# Side-chain swaps in a minibinder against a Planctomycetota cytochrome c

The binder covered a largely hydrophobic surface of this Planctomycetota cytochrome c, where helices present aromatic and methionine side chains beside a tryptophan-rich stretch, with a few charges among them. All structures and binding effects described here were computed, and none was measured in a laboratory.

Target sequence: MKKRFMLICLFTLAAGAISYPYTWNIGTTLSNNIESYHKEKPSPTRELMRMISSHMSKIFDAIMAGDHNTVSKESNAVAETSKSIMRNFFPEDGKIGEWFKETGKDPNNPEEVTTVKKDFEQYSKSIVDAAMNIAENVKKQNIVETYKNFDTMLKNACFACHETARPKWPEWPEWMQITGG

Starting 94-residue binder: MMDAREILRALLAKAFDPSGSPYRVFKLYLIFRMFARFNLGGEEFSKLRAELYERREEMSDEEFDEILEEIIDFLEEAMENSPIARAILIAMRR

Predicted complex (target, then binder):
Amino acid sequence: MKKRFMLICLFTLAAGAISYPYTWNIGTTLSNNIESYHKEKPSPTRELMRMISSHMSKIFDAIMAGDHNTVSKESNAVAETSKSIMRNFFPEDGKIGEWFKETGKDPNNPEEVTTVKKDFEQYSKSIVDAAMNIAENVKKQNIVETYKNFDTMLKNACFACHETARPKWPEWPEWMQITGG
Amino acid sequence: MMDAREILRALLAKAFDPSGSPYRVFKLYLIFRMFARFNLGGEEFSKLRAELYERREEMSDEEFDEILEEIIDFLEEAMENSPIARAILIAMRR
Repeated sequence: MKKRFMLICLFTLAAGAISYPYTWNIGTTLSNNIESYHKEKPSPTRELMRMISSHMSKIFDAIMAGDHNTVSKESNAVAETSKSIMRNFFPEDGKIGEWFKETGKDPNNPEEVTTVKKDFEQYSKSIVDAAMNIAENVKKQNIVETYKNFDTMLKNACFACHETARPKWPEWPEWMQITGG
Repeated sequence: MMDAREILRALLAKAFDPSGSPYRVFKLYLIFRMFARFNLGGEEFSKLRAELYERREEMSDEEFDEILEEIIDFLEEAMENSPIARAILIAMRR
């Protein structure tokens, strides 16, 4: 089969499943099945991360559209939502959720919990500061500089925290559904 | 001036590297989201991306390179209609 026809056939097969376009994407399929199957209330930490991820995606979409007002609005929403990280991950009642096992640390060891908590405090502050900086400067910068600041936040705050808090990420491709979008 | 096609090829090749970090693969996701945002075959590109991720280990390097060139052909045509997308892709190259 010729190269172009083989790729067209692959596209056609994918488009042939287009009545179910999100079912063959494992991340989308799992999300749809969970929502339709269980109707479970997500944990506070999972819901918080979904909200942040949604705002991050909207920032990127607004950058691509050149929509400075929406970049500012959604960046402020990231900053505001991220202020809740410490309260949701380290509640005042001390009942840390199941997410903590992903750190590889012992939730019954106070020294290890304190270490992780300090890391979360640092990264949550970095997220808030970076998001506020994007929101404050988007109208004074060209869109490429806005993207660079967005990318810096993504790398140095968002995924830096995840590398610390989740050093054993799921194997590719499963973690695509975790990064959202 | 660097060719946008060369930038796309380098980004896509790194993103399909199984040893890549989650940050790098998320940048590939942003590239596809960018073109889907402009309604330039976004669902088709999303399906192709997922198929490549699932079947990369079964493909020869030659088969992978052929599919990658077709993706780049689509993205280059889309970029002619979006100077912002072109500029952002140039900025993504590091």

The binder's second helix supplied most of the starting interface. Its Pro22, Tyr23 and Phe26 gathered around target Phe159, while Leu30, Met34 and Phe38 covered target Phe60 and Met64. The fifth helix reached target Tyr147, and the third met target Trp172.

Each trial applied swaps to the best binder so far, called the template, and was compared with it.

## Trial 1: I67Y/M92S

With I67Y/M92S, predicted affinity decreased sharply, and no reliable pose emerged. Binder Met92, in the fifth helix, had rested against target Phe60 and Tyr147, while Ile67 had no lasting contact. Serine is probably too short and polar to cover those rings, though tyrosine at 67 could also have disturbed the fold. The template stayed.

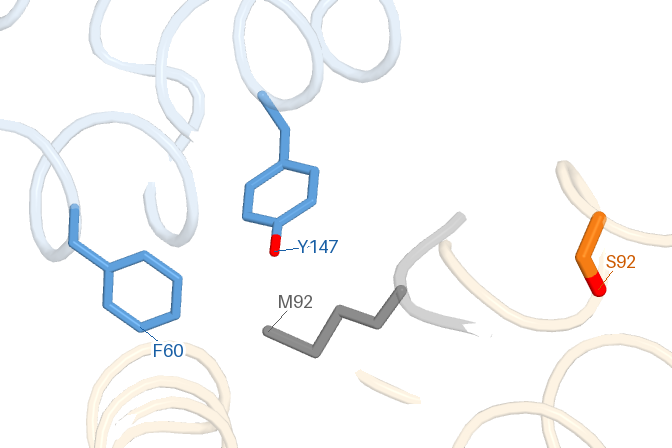
M92S overlaid on the earlier pose near Phe60 and Tyr147, with the old side chain gray, the new one orange and target residues blue. The close-ups each come from a single predicted structure, whose polar contacts are dashed; the text follows the consensus of the predictions, so the two can differ.

## Trial 2: K27R/E43T/M92A

K27R/E43T/M92A was predicted to impair binding severely and was dropped. Binder Lys27 had only grazed target Tyr147 and Asp151, and Glu43 had no steady partner. The new pose was uncertain, but a second setback involving a shortened Met92 suggested that its long nonpolar chain mattered.

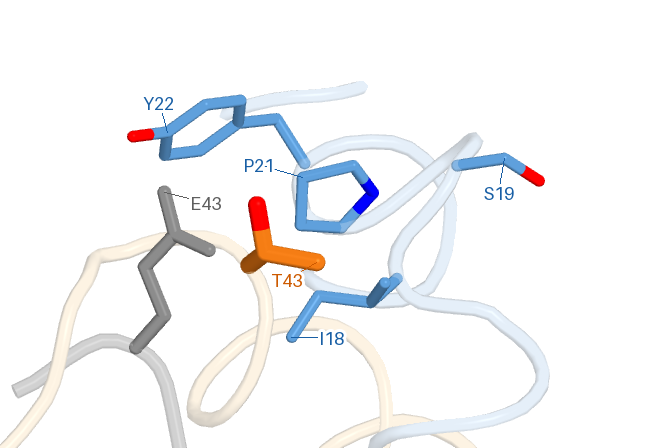
E43T overlaid on the earlier pose, with target Ile18, Ser19, Pro21 and Tyr22.

## Trial 3: Y23I/E51D/L52A

Predicted affinity decreased for Y23I/E51D/L52A, leaving the template unchanged. Binder Tyr23 had hydrogen-bonded to target Asp151 and lain against Leu154, Lys155 and Phe159. In a shifted pose, isoleucine kept only Leu154 and Phe159, so losing tyrosine's reach and hydroxyl is a plausible cause. In the third helix, binder position 51 made no steady contact either way, and Ala52 lost leucine's faint touch on target Trp172.

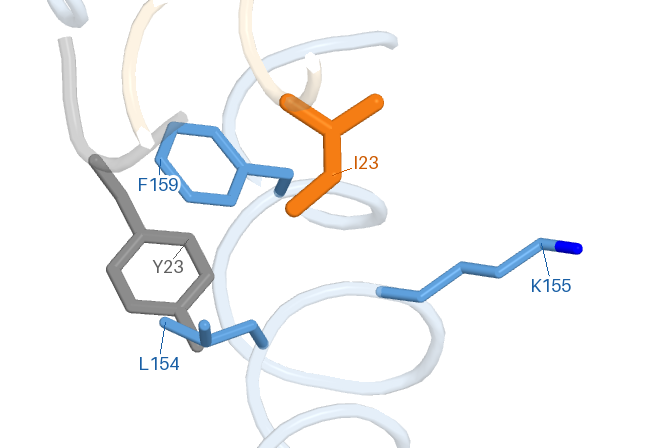
Y23I beside target Leu154, Lys155 and Phe159, with the old binder overlaid on the new pose.

## Trial 4: L30N/E44R

L30N/E44R was predicted to impair binding and was not kept. Binder Leu30 had sat against target Phe60, whereas Glu44 had no stable contact. No trustworthy pose was obtained, but asparagine would put a polar amide against an aromatic surface, where it could struggle to replace its hydrogen bonds to water.

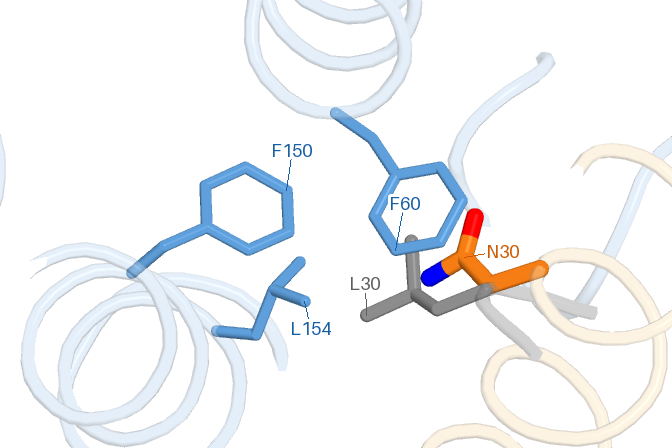
L30N with target Phe60, Phe150 and Leu154.

## Trial 5: F26Y/I67M/F74E

F26Y/I67M/F74E left predicted affinity essentially unchanged, so the template stood. Although the pose moved, binder Tyr26 met target Leu154 and Phe159 just as phenylalanine had, suggesting room for a hydroxyl. Positions 67 and 74, in the binder's fourth helix, had no steady target contact before or after.

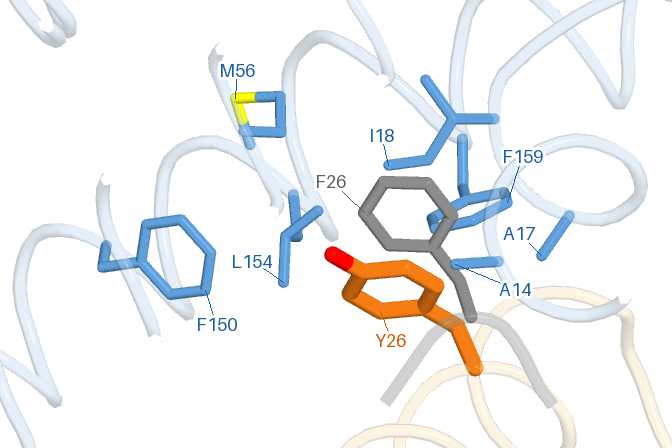
F26Y among target residues including Met56, Phe150, Leu154 and Phe159.

## Trial 6: F38V/L52Q/A87L

For F38V/L52Q/A87L, predicted affinity decreased, and the swaps were discarded. Binder Phe38 had leaned on target Met64, while Leu52 and Ala87 had merely brushed target Trp172 and Val144, respectively. Valine may be too short to replace a favorable ring-to-methionine contact, although the unreliable pose left the cause open.

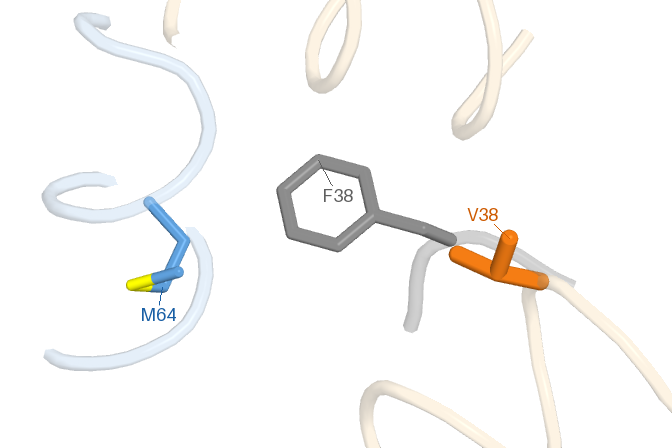
F38V next to target Met64.

## Trial 7: S21T/R33K/I67M

S21T/R33K/I67M was predicted to leave binding about the same and was not adopted. In a shifted pose, binder Lys33 preserved arginine's salt bridge to target Asp61, added a hydrogen bond to Ser57 and lay against Phe60. Binder Thr21 newly skimmed target Glu163 and Trp169, and Met67 skimmed target Arg4. These extra contacts brought no net predicted gain.

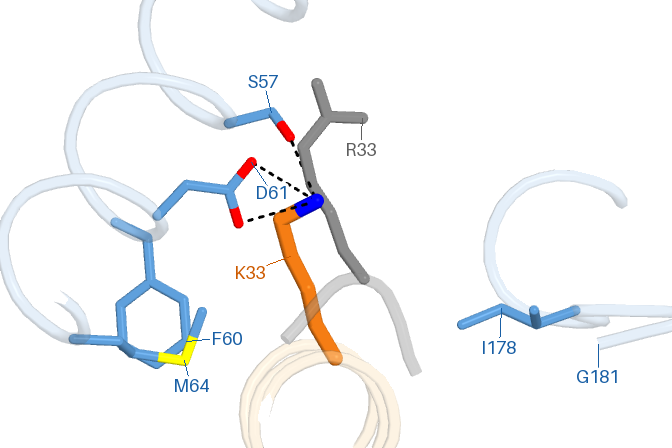
R33K with target residues including Ser57, Phe60, Asp61 and Met64.

## Trial 8: I88G/M92K

Predicted affinity decreased with I88G/M92K, and the template was retained. Binder Ile88 had nestled against target Ile63, Met64 and Tyr147, next to the patch covered by Met92. The variant could not be placed reliably. Glycine removes a side chain and tends to destabilize helices, while lysine brings charge to a nonpolar patch, so either could have contributed.

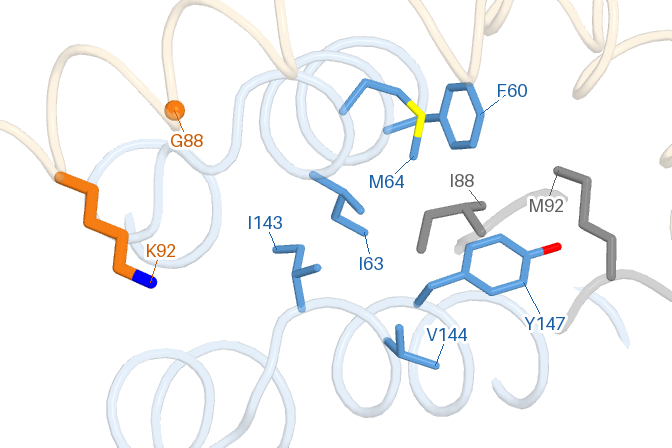
I88G and M92K overlaid on the earlier pose, with target residues including Phe60, Ile63, Met64 and Tyr147.

## Trial 9: F32N/R33K/R49M

With F32N/R33K/R49M, predicted affinity increased, and this became the template. Binder Lys33 again held the salt bridge to target Asp61 while reaching Ser57 and Phe60. Asn32 lightly touched target Trp172, Met176 and Ile178, where phenylalanine had made no steady contact. Met49 traded arginine's slight contact with target Met176 for one with Trp172.

As the pose shifted, binder Val25 gained target Trp169, Phe26 gained Trp175, and Tyr29 hydrogen-bonded to Ser57. Since R33K had appeared in a neutral trial, the benefit may have come from the other swaps or from the combination reseating the second helix.

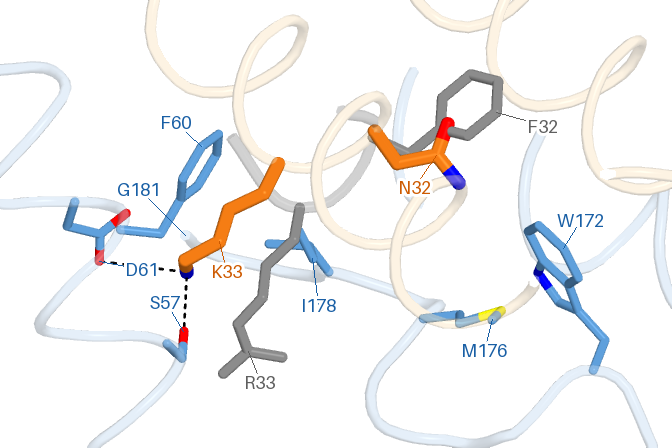
R33K and F32N with target residues including Ser57, Asp61, Trp172, Met176 and Ile178.

## Trial 10: S21D/A50L/R94Y

Predicted affinity held roughly steady with S21D/A50L/R94Y, which was not carried forward. Replacing the binder's terminal Arg94 removed a like charge near target Lys155, but Tyr94 found no partner. Leu50 met target Gln177 where alanine had met Trp172, and Asp21 lost serine's weak contacts. The shifted pose also cost binder Tyr53 its hydrogen bond to the target Pro170 backbone, so gains and losses may have cancelled.

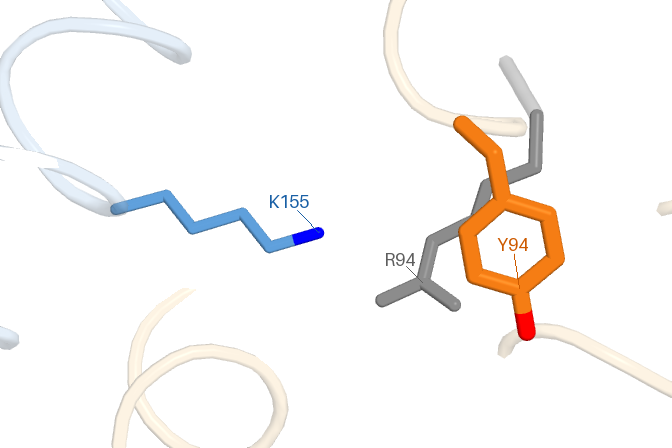
R94Y near target Lys155.

## Trial 11: F26M/E43V/S46L

F26M/E43V/S46L was predicted to impair binding greatly and was set aside. Binder Phe26 had touched target Leu154, Phe159 and Trp175, but methionine kept only Phe159. Previously unengaged positions 43 and 46 reached target Trp24, Val43 only faintly. The pose moved, and binder Tyr29 lost its bond to target Ser57. Given that tyrosine had been tolerated at 26, this pocket seemed to prefer a broad ring to a flexible chain.

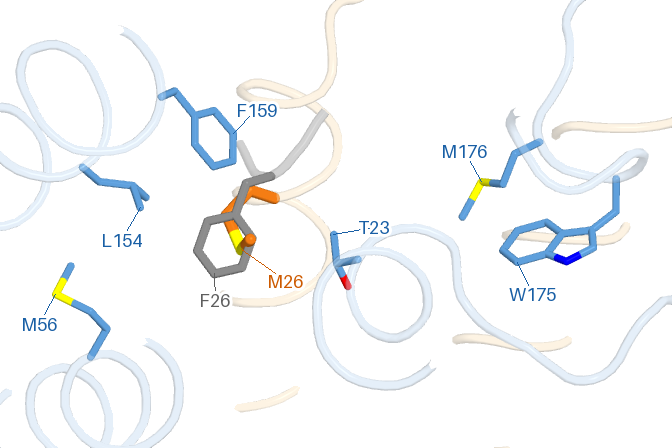
F26M with target residues including Leu154, Phe159 and Trp175.

## Trial 12: Y29F/M92S

A large decrease in predicted affinity followed Y29F/M92S, so the template stayed. Binder Tyr29 had hydrogen-bonded to target Ser57 and contacted Trp175 and Met176. Lacking the hydroxyl, phenylalanine retained only Met176 in a shifted pose. Binder Ser92 formed a hydrogen bond to target Tyr147 in place of methionine's nonpolar contact. Because M92S had featured in an earlier steep decline, the loss could not be assigned to Y29F alone.

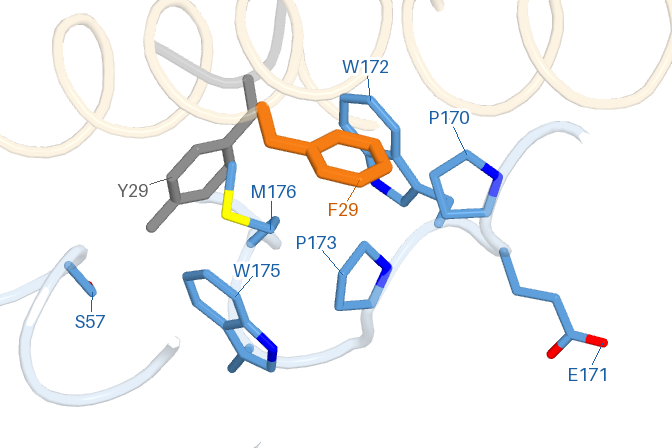
Y29F with target residues including Ser57, Trp175 and Met176.

## Trial 13: K27M/M34Q/A50Q

K27M/M34Q/A50Q was predicted to impair binding heavily, gave no dependable pose and was dropped. Binder Met34 had covered target Phe60 and Met64, a patch probably ill suited to glutamine's polar tip. K27M also removed a positive charge near target Asp151, and A50Q altered a contact with target Trp172.

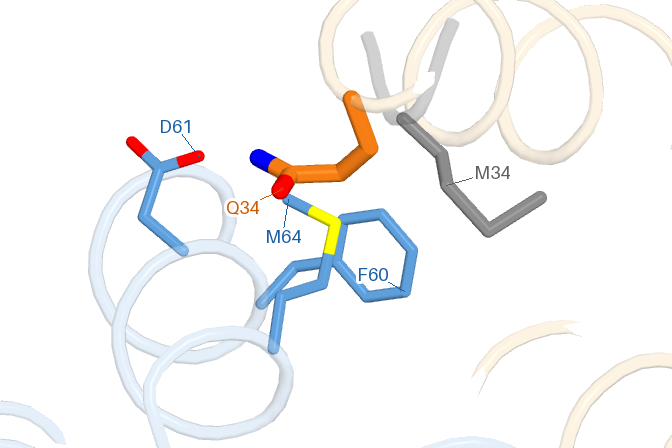
M34Q overlaid on the earlier pose, with target Phe60, Asp61 and Met64.

## Trial 14: L30M/K47Y

Under L30M/K47Y, predicted affinity decreased, and neither swap was kept. Binder Met30 retained leucine's contacts with target Phe60 and Tyr147 but exchanged Phe150 for Leu154. Tyr47 lost lysine's glancing contacts with target Phe11 and Ala15. The pose shifted, again breaking the bond from binder Tyr29 to target Ser57. Together with L30N, this hinted that leucine's branched shape mattered as well as its hydrophobicity.

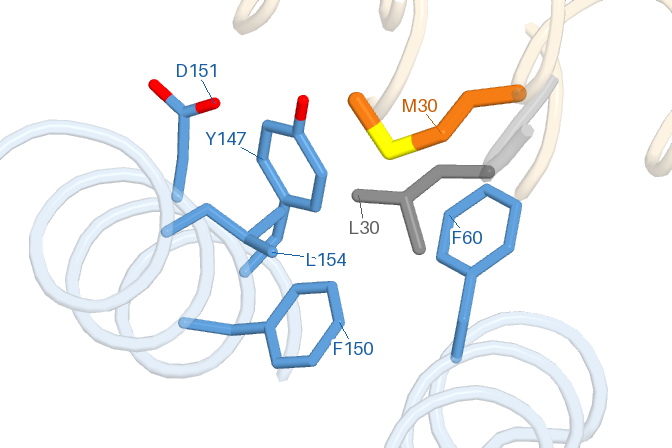
L30M with target Phe60, Tyr147, Phe150, Asp151 and Leu154.

## Trial 15: F26Y/A50E

F26Y/A50E was predicted to improve binding and became the template. Binder Tyr26 kept target Leu154 and Phe159, though the Trp175 contact dropped away in this model. Glu50 lay against target Trp172, as alanine had, and the shifted pose brought binder Asn32 more firmly against that ring. Glutamate's longer chain may cover tryptophan better, but glutamine had accompanied a loss and F26Y a neutral result, so neither swap earned the credit alone.

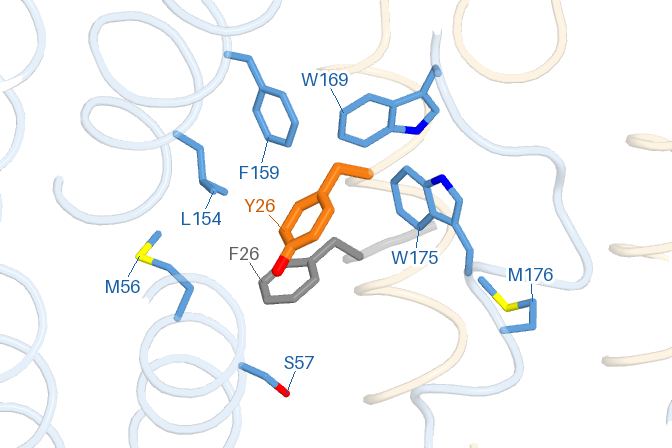
F26Y with target residues including Leu154, Phe159 and Trp175.

## Trial 16: D17H/E80K/A87K

Predicted affinity increased with D17H/E80K/A87K, and all three swaps entered the template. Binder Lys87 settled against target Val144, which alanine had only grazed. Positions 17 and 80, in a loop and the fourth helix, had no steady target contact before or after. The pose shifted, and binder Asn32 and Ile84 lost their contacts with target Trp172 and Ile143, respectively. The contacts did not clearly explain the gain, although the binder's more positive charge may have played a part.

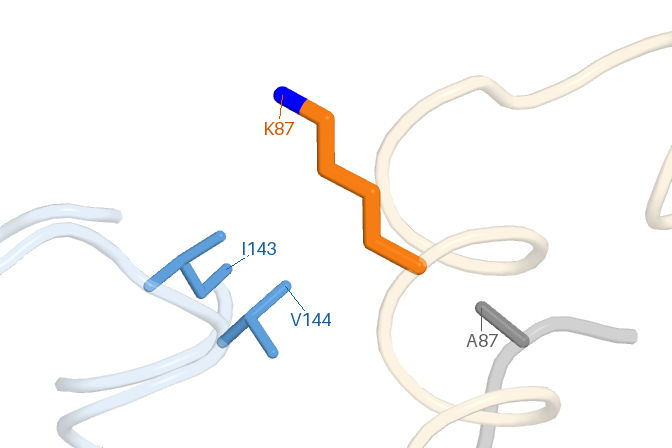
A87K beside target Ile143 and Val144.

## Trial 17: K14R/V25A

K14R/V25A was predicted to impair binding and was not adopted. Binder Val25 had pressed against target Trp169, whereas alanine only brushed Trp175 in a shifted pose. Position 14, in the first helix, had no steady target contact either way, making the loss of valine's nonpolar bulk the likelier cause.

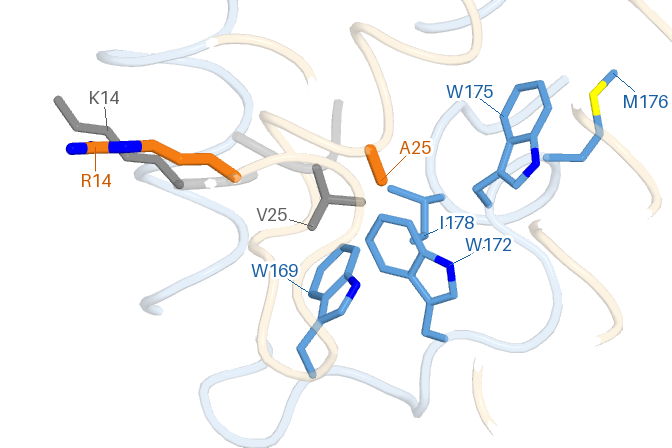
V25A and K14R, with target Trp169, Trp172, Trp175, Met176 and Ile178.

## The best design

The best design came from trial 16 and carried D17H/F26Y/F32N/R33K/R49M/A50E/E80K/A87K. Its predicted affinity was far higher than that of the starting binder, and its interface was modelled with confidence.

Final sequence: MMDAREILRALLAKAFHPSGSPYRVYKLYLINKMFARFNLGGEEFSKLMEELYERREEMSDEEFDEILEEIIDFLEEAMKNSPIARKILIAMRR

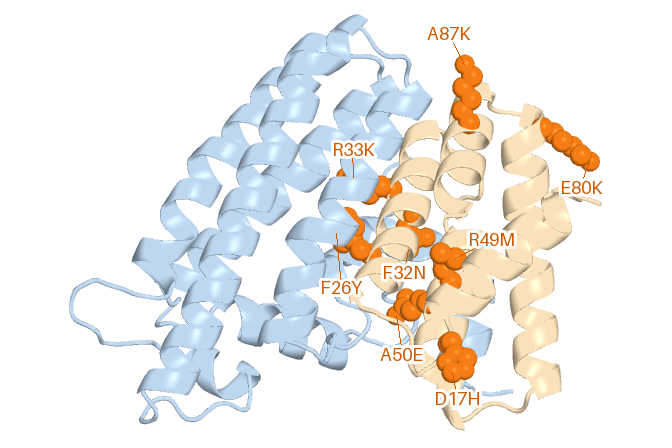
The whole final complex, with the target pale blue, the binder pale orange and side chains that differ from the start as orange spheres.

## What this target wants from a binder

The predictions favored a second helix with aromatic and hydrophobic anchors: Tyr23 and an aromatic residue at 26 against target Leu154 and Phe159, Val25 against Trp169, Leu30 and Met34 over Phe60, and Phe38 on Met64. From the fifth helix, nonpolar Ile88 and Met92 covered target Tyr147.

Polar groups fitted where they had partners. In the final model, binder Tyr23 and Lys27 paired with target Asp151, Tyr29 with Ser57, Lys33 with Ser57 and Asp61, and Tyr53 with the Pro170 backbone. Binder Glu50 and Lys87 were accommodated against target Trp172 and Val144.

The predictions argued against shrinking the anchors, making positions 30, 34 or 92 polar, replacing the tyrosines at 23 and 29, or substituting methionine at 26 or 30. Every variant that replaced Met92 lost predicted affinity. Since swaps always came in groups, these preferences remain inferences about individual positions.